# Mutating a minibinder against tRNA-specific adenosine deaminase

The target is a bacterial tRNA-specific adenosine deaminase.

Target sequence: MAKWPVSPPMQRALELARAAAAVGEVPVGAVVTRGGAVVGEGHNLTRSTSDPTAHAEIVAIRRAAEALGDERLTGCDLHVTLEPCAMCAGAIAHARIARLYYGAPDPKGGAVDHGARVFAHPQCLHVPQVYPGMGEGEAAQLLRGFFAERR

Starting binder, 93 residues: SKEKELEKLKERIKELLKELFDEDFLKRFKEYYKDSKLKNFDVKKVVDLLEKDPYEFQYYMYNTKKFIKEFGGNKEIFKEIVKAAEEWFELKQ

Folding the sequences together gives this model.
Amino acid sequence: MAKWPVSPPMQRALELARAAAAVGEVPVGAVVTRGGAVVGEGHNLTRSTSDPTAHAEIVAIRRAAEALGDERLTGCDLHVTLEPCAMCAGAIAHARIARLYYGAPDPKGGAVDHGARVFAHPQCLHVPQVYPGMGEGEAAQLLRGFFAERR
Amino acid sequence: SKEKELEKLKERIKELLKELFDEDFLKRFKEYYKDSKLKNFDVKKVVDLLEKDPYEFQYYMYNTKKFIKEFGGNKEIFKEIVKAAEEWFELKQ
Repeated sequence: MAKWPVSPPMQRALELARAAAAVGEVPVGAVVTRGGAVVGEGHNLTRSTSDPTAHAEIVAIRRAAEALGDERLTGCDLHVTLEPCAMCAGAIAHARIARLYYGAPDPKGGAVDHGARVFAHPQCLHVPQVYPGMGEGEAAQLLRGFFAERR
Repeated sequence: SKEKELEKLKERIKELLKELFDEDFLKRFKEYYKDSKLKNFDVKKVVDLLEKDPYEFQYYMYNTKKFIKEFGGNKEIFKEIVKAAEEWFELKQ
């Protein structure tokens, strides 16, 4: 499905991922939208902030919550360039994100369609609709290039 | 014309989806996805999404691919649907 259209929010998330790579962060970008408008965005900041939880999804969710003045991001969509890990999947559920679009699959660290499959667990009370593969080719290429250069 | 070509591709996708989602496949698909909006799968509605909401169309196709991988189905017909949809998106641009 590599030739299918990439949404404007995912295009923005890919730009943020490239910005992360440029400053030595793992190239993952995330954008939160409501009604098509960007309400929060960010990229991986774990190295820059010495915060092991500062994944792109967490940064974007926190910024969206602050901008909207609400801990509940009901009706919001999250667009992230890499399959969320278990921590971020849990955060997505707590934020009550309506739809999750992710780019590249992550068989080793992802927890949506791999590993822990957090949204399939009975204790996960808020489950987004999941849209994998949006911009997958570009997202995967960026990650491969980043790690190849750092060998 | 461009609009005639787009309509031909849409009809081809519709025919391929009807062939893929035969009575048995559709029944198994809906049962597996019974707790999701995918339980309401309808060929005509999904084909309309191609133009109306291409990202929602992608949602239906990704989950169809996942279902075929896990539970079987006509992989060759599915590949033809993907190819026709790619042609439709390229031409629509």

All structures and changes in binding here are predictions, not measurements.

## E56H and Y59R

Q: Would E56H with Y59R be predicted to mature the starting binder's affinity?

A: No, the pair erodes predicted affinity. In the binder's helix 4, E56 hydrogen-bonds to target Y131, while Y59 rests against target V130 and Y131. The mutant has no reliable modelled pose. Removing an acid and an aromatic ring while adding positive charge may not suit this strand, but neither mutation can be singled out. The starting design stays.

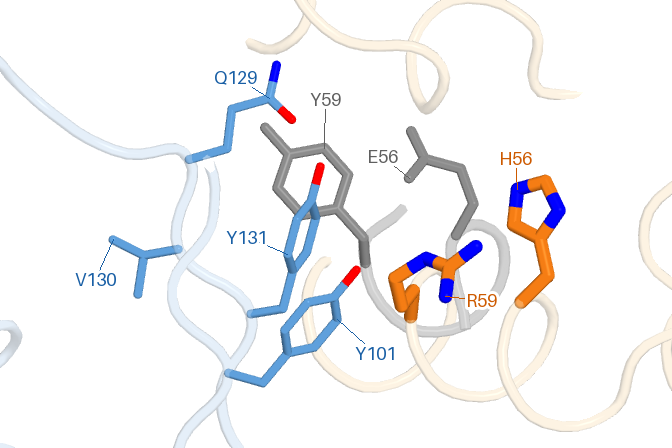
Y59R and E56H beside target Y101, Q129, V130 and Y131, with old side chains gray, new ones orange and target residues blue. Each close-up shows one of several predicted models, with close polar atoms joined by dashes; the text follows the consensus of the predictions, so the two can differ.

## V82I

Q: Suppose V82I were present. Would we expect a poorer binder?

A: No, one about as good as before. V82, in helix 5, touches target M1 and W4. Isoleucine keeps only W4, and binder F78 also loses M1. Those M1 contacts appear dispensable here. The mutation is not kept.

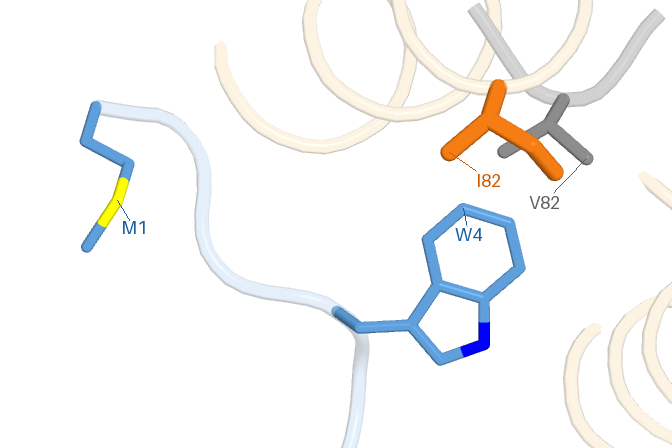
V82I with target M1 and W4.

## K4E and Y62A

Q: Does the K4E, Y62A mutant gain or lose predicted affinity compared with the best design so far?

A: Neither; predicted affinity is conserved. Binder position 4, in helix 1, makes no lasting target contact with either charge. In helix 4, Y62 lies against target M1, P132 and G133, whereas alanine reaches only P132, and binder F78 lets go of M1. The ring seems to add little at this stage. Neither mutation is carried forward.

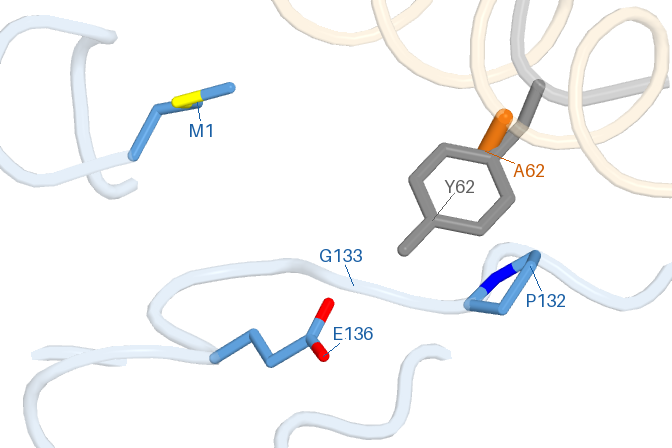
Y62A with target M1, P132, G133 and E136.

## F57Y and K66R

Q: Judge the F57Y, K66R mutant: does modelled binding drop?

A: Yes, it drops. In helix 4, F57 packs against target W4 and K66 forms a salt bridge with target D113. The mutations retain the ring and the charge, yet the mutant cannot be placed confidently on the target. The added hydroxyl or the bulkier basic group could be responsible. Both are discarded.

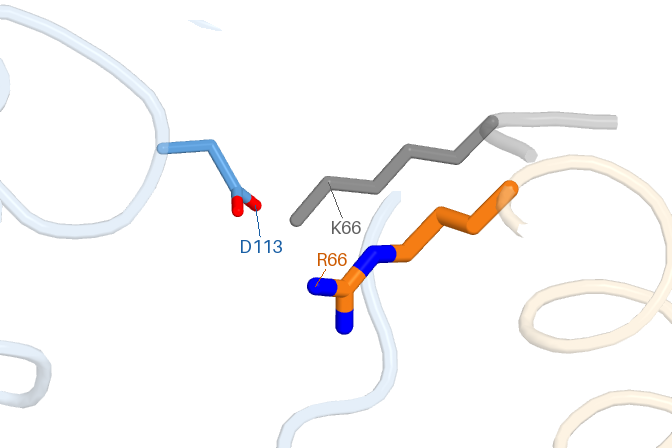
K66R with target D113.

## F57V

Q: True or false: F57V strengthens predicted binding.

A: False; predicted binding is essentially unchanged. Valine still touches target W4, suggesting that a small hydrophobic group can stand in for the ring. Binder Q58 moves its hydrogen bond from the backbone of target P5 to that of G133, and binder F78 loses target M1. F57 stays.

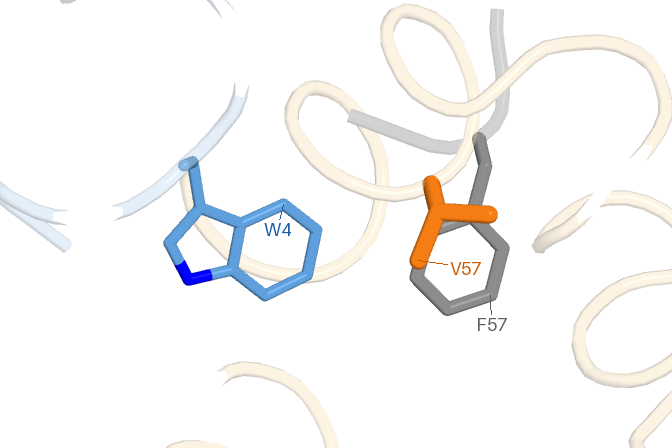
F57V with target W4.

## Y55R and Y62W

Q: Would Y55R with Y62W count as affinity-maturing in the predictions?

A: No, predicted affinity declines. Both positions lie in helix 4, where Y55 covers target P5, V6, S7 and M134, and Y62 meets target M1, P132 and G133. No trustworthy pose emerges for the mutant. Arginine may suit the largely nonpolar patch poorly, or tryptophan may crowd its neighbors. Neither is adopted.

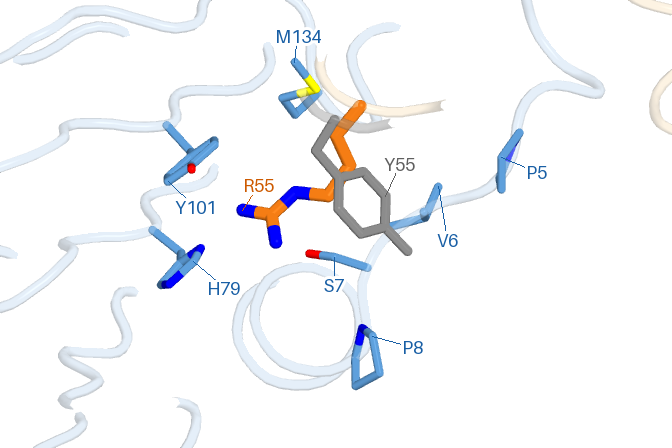
Y55R with target P5, V6, S7, P8, H79, Y101 and M134.

## E86D

Q: Suppose the binder carried E86D. Would its predicted binding be poorer?

A: No, better. E86, in helix 5, leans on target K3 and W4. Aspartate instead hydrogen-bonds to W4 and to the backbone of M1 and K3. The shorter side chain probably holds its carboxylate where the target's N-terminal loop can donate to it.

Elsewhere, binder Y62 gains a hydrogen bond to the target's G133 backbone, and binder K66 and E90 pack against target D113 and K3, respectively. This mutant becomes the best design so far.

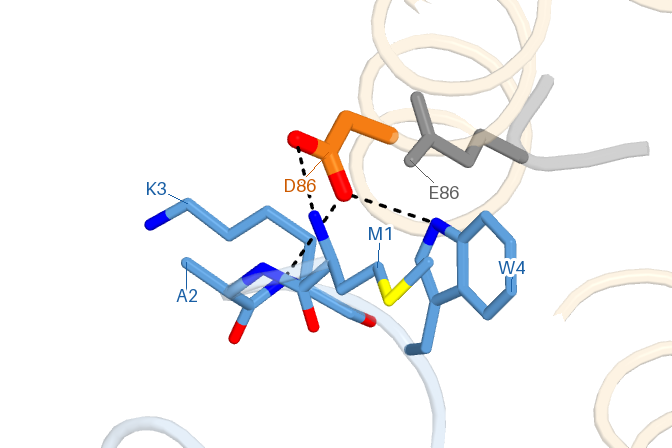
E86D with target M1, A2, K3 and W4.

## Y62A

Q: With D86 in place, is Y62A alone expected to gain or lose affinity?

A: Neither; expected affinity is about the same. Alanine keeps target P132 but gives up M1 and G133, including the backbone hydrogen bond. Binder F78 loses M1 too, while binder Q58 picks up target M134, perhaps compensating. The tyrosine again looks dispensable, but it remains in the design.

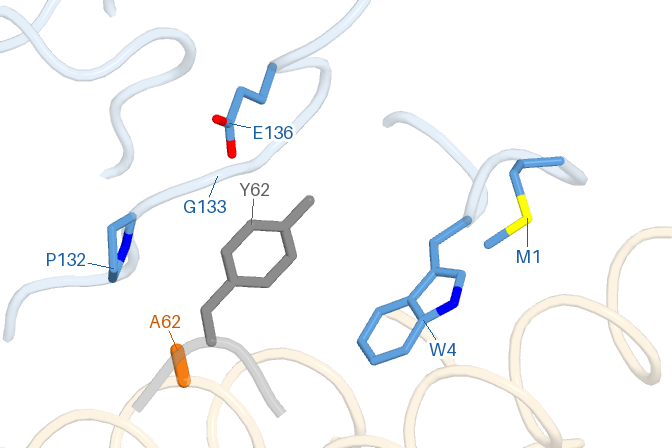
Y62A with target M1, W4, P132, G133 and E136.

## P54L

Q: Judge the P54L mutant: does predicted binding fall?

A: Yes, it falls. P54, early in helix 4, sits against target P5, and with leucine the modelled pose becomes uncertain. Proline's compact, rigid ring may both shape the helix's start and fit a space too tight for leucine. P54 is retained.

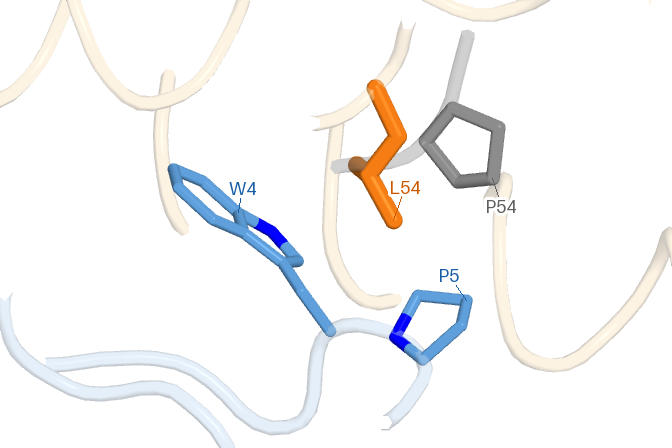
P54L with target W4 and P5.

## K65R

Q: True or false: K65R is predicted to tighten binding.

A: True, predicted binding improves. From helix 4, K65 only grazes target M1 and E136. Arginine packs against M1 and forms a salt bridge with E136, plausibly because its longer reach and broad guanidinium group serve both. Binder Y55 also gains target P8, while binder K37 loses its hydrogen bond to target Y131. K65R joins E86D in the best design so far.

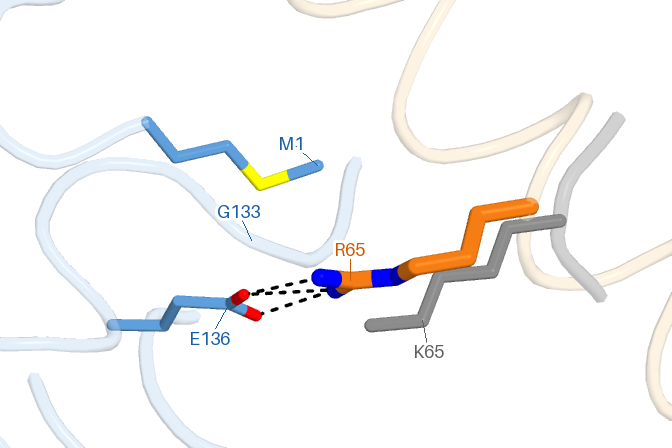
K65R with target M1, G133 and E136.

## F57W and Y59E

Q: Would F57W with Y59E be considered affinity-maturing, as modelled?

A: Yes, predicted affinity rises greatly. W57 packs against target W4 as phenylalanine did, but offers a broader ring. Y59 touched target Y131; glutamate keeps that contact and adds packing and a hydrogen bond with target Y101.

Binder S36 and N63 gain hydrogen bonds to target Q129 and the V130 backbone, respectively, and binder Y62 reaches target E136. The whole interface may be seating more closely, though the credit cannot be divided between the mutations. Both are carried forward.

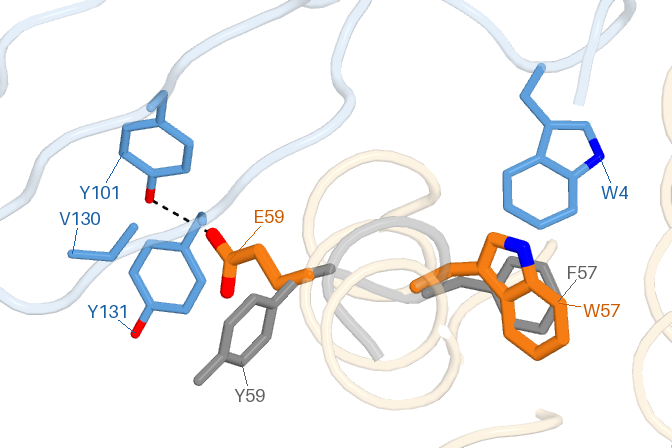
Y59E and F57W with target W4, Y101, V130 and Y131.

## D86R

Q: Suppose D86R were introduced. Would the binder be predicted to do worse?

A: Yes, far worse. D86 nestles against target M1 and K3, hydrogen-bonding to the M1 backbone and to W4. The arginine mutant has no dependable pose. A long, positive side chain cannot accept those bonds and may repel target K3. D86 stays.

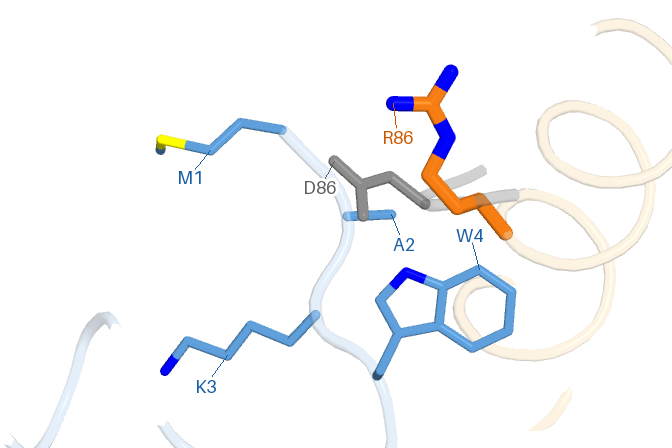
D86R with target M1, A2, K3 and W4.

## Y62I

Q: Does Y62I gain or lose computed affinity relative to the best design so far?

A: It loses a great deal. Y62 now touches target M1, W4, P132, G133 and E136, and hydrogen-bonds to the G133 backbone. Isoleucine keeps only the packing with M1, P132 and G133. Binder N63 loses its bond to target V130, and binder K66 and D86 lose packing with target D113 and M1, respectively.

Since alanine was tolerated earlier, losing the ring is an incomplete explanation. Tyrosine may matter more in this later interface, or the branched isoleucine may fit badly. Y62 is kept.

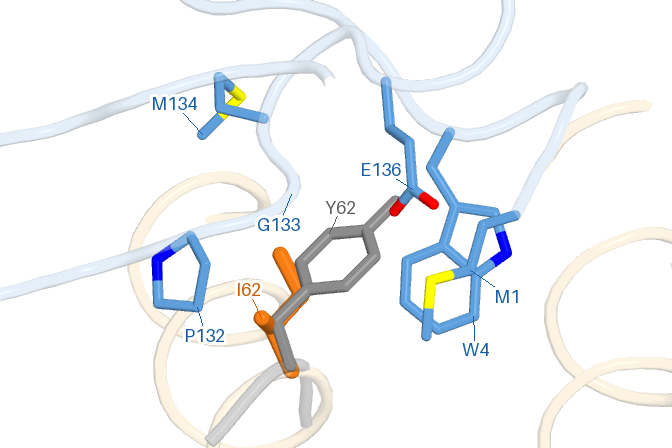
Y62I with target M1, W4, P132, G133, M134 and E136.

## W57Y and R65K

Q: Judge the W57Y, R65K mutant: is binding expected to drop?

A: Yes, it is expected to drop sharply. Tyrosine still contacts target W4, but lysine gives up arginine's salt bridge and only brushes target M1 and E136. Binder Y62 also loses E136, and binder D86 its packing with M1. Undoing the helpful K65R probably contributes, although Y57 may share the blame. Both mutations are set aside.

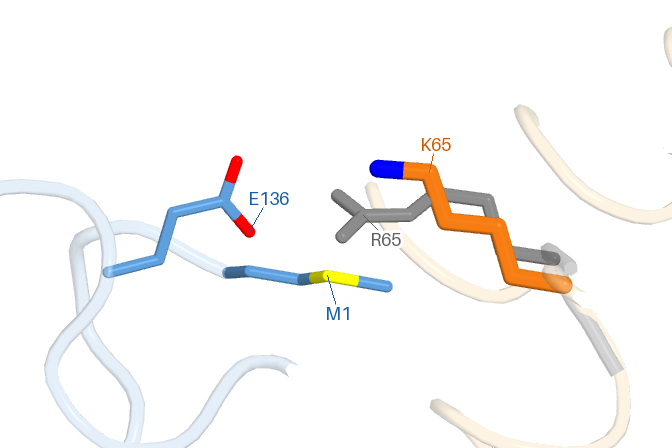
R65K with target M1 and E136.

## Y32W

Q: True or false: Y32W improves modelled binding.

A: False; modelled binding is much weaker. Neither residue at this helix 2 position touches the target consistently. In the binder's adjoining loop, however, S36 and the D35 backbone lose their hydrogen bonds to target Q129, and D35 bonds to target Y131 instead. Binder Y62 also loses target E136. The larger ring may disturb the binder's own packing, but the contacts leave the size of the loss unexplained. Y32 stays.

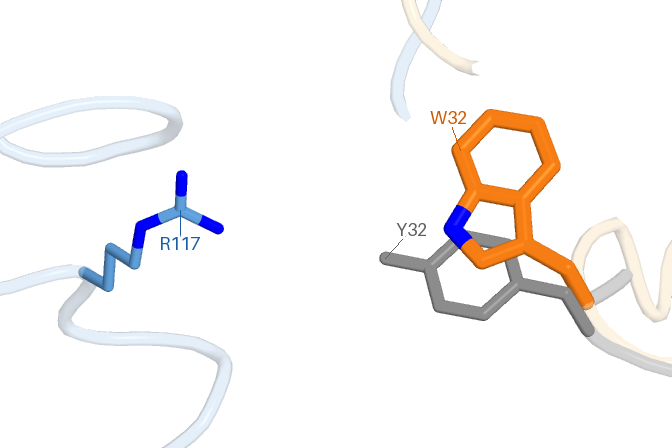
Y32W with target R117.

## A85M

Q: Would A85M be expected to mature affinity?

A: No, it severely erodes predicted affinity. A85, in helix 5, lies directly against target W4, and the methionine mutant yields no convincing pose. The longer side chain probably occupies room that the tryptophan needs. Alanine is retained.

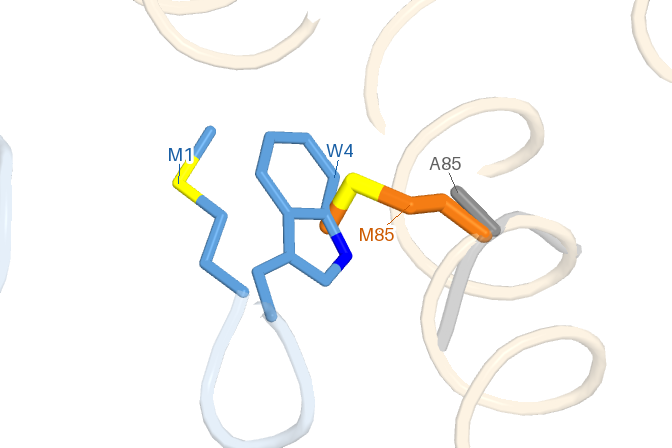
A85M, overlaid on the earlier design's pose, with target M1 and W4.

## M61D

Q: Suppose M61D were present. Would the predictions show a poorer binder?

A: Yes, a much poorer one. M61, in helix 4, also packs against target W4. With aspartate, the binder's placement is unresolved. The likely cost is losing a flexible nonpolar surface and burying a charge beside the ring. M61 stays.

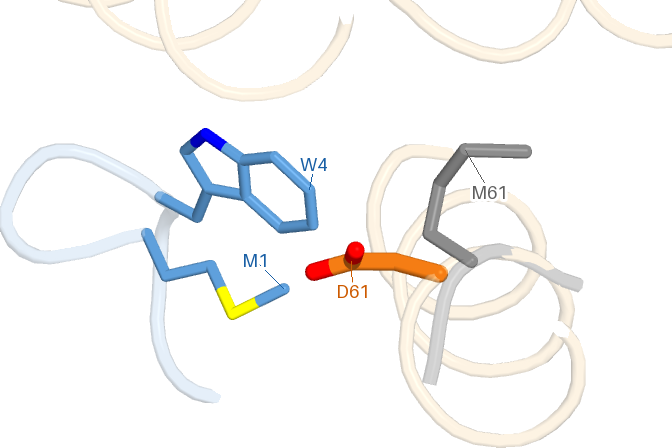
M61D, overlaid on the earlier design's pose, with target M1 and W4.

## E59D

Q: Is E59D predicted to gain or lose affinity compared with the best design so far?

A: Neither; predicted affinity holds steady. The shorter acid still touches target Y131 but loses both packing and the hydrogen bond with target Y101. Binder D35 and S36 lose their bonds to target Q129, though S36 now packs against it. These hydrogen bonds therefore seem nonessential. E59 is kept.

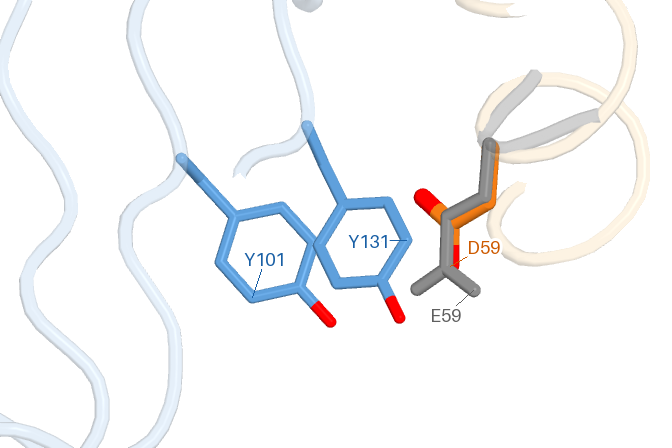
E59D with target Y101 and Y131.

## What this target wants from a binder

The best design overall carries F57W, Y59E, K65R and E86D. It is predicted to bind far better than the starting design, with a confidently modelled interface.

Final sequence: SKEKELEKLKERIKELLKELFDEDFLKRFKEYYKDSKLKNFDVKKVVDLLEKDPYEWQEYMYNTRKFIKEFGGNKEIFKEIVKAADEWFELKQ

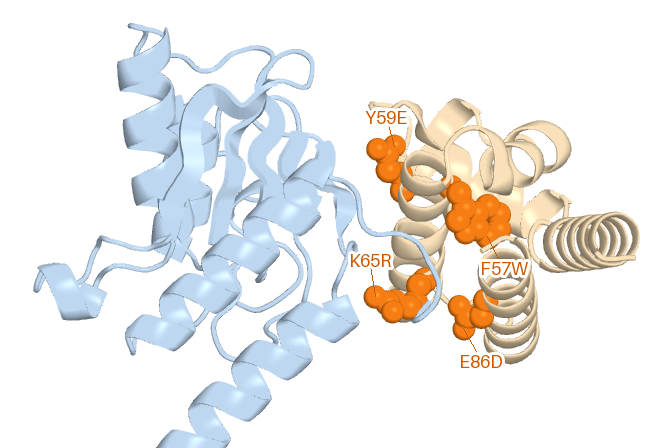
The whole final complex, with the target pale blue, the binder pale orange and side chains that differ from the start as orange spheres.

The predictions favor a snug, mostly nonpolar pocket around target W4, lined by binder W57, M61, V82, A85 and F89. Position 85 appears to need a small side chain and 61 a hydrophobic one, while 57 and 82 tolerate some changes in hydrophobic size. Nearby, compact P54 and aromatic Y55 cover target P5.

Around this core, the predictions favor a short acid at binder position 86 for the target's N-terminal loop, and arginine at 65 for target M1 and E136. Either acid serves at 59 beside target Y131, although glutamate's benefit is seen only together with W57. Binder Y62 is worth keeping against target P132 and G133, and K66 supplies a salt bridge to target D113.

The predictions argue against added bulk at binder positions 32, 54 and 85, an acid at 61, isoleucine at 62 and arginine at 86.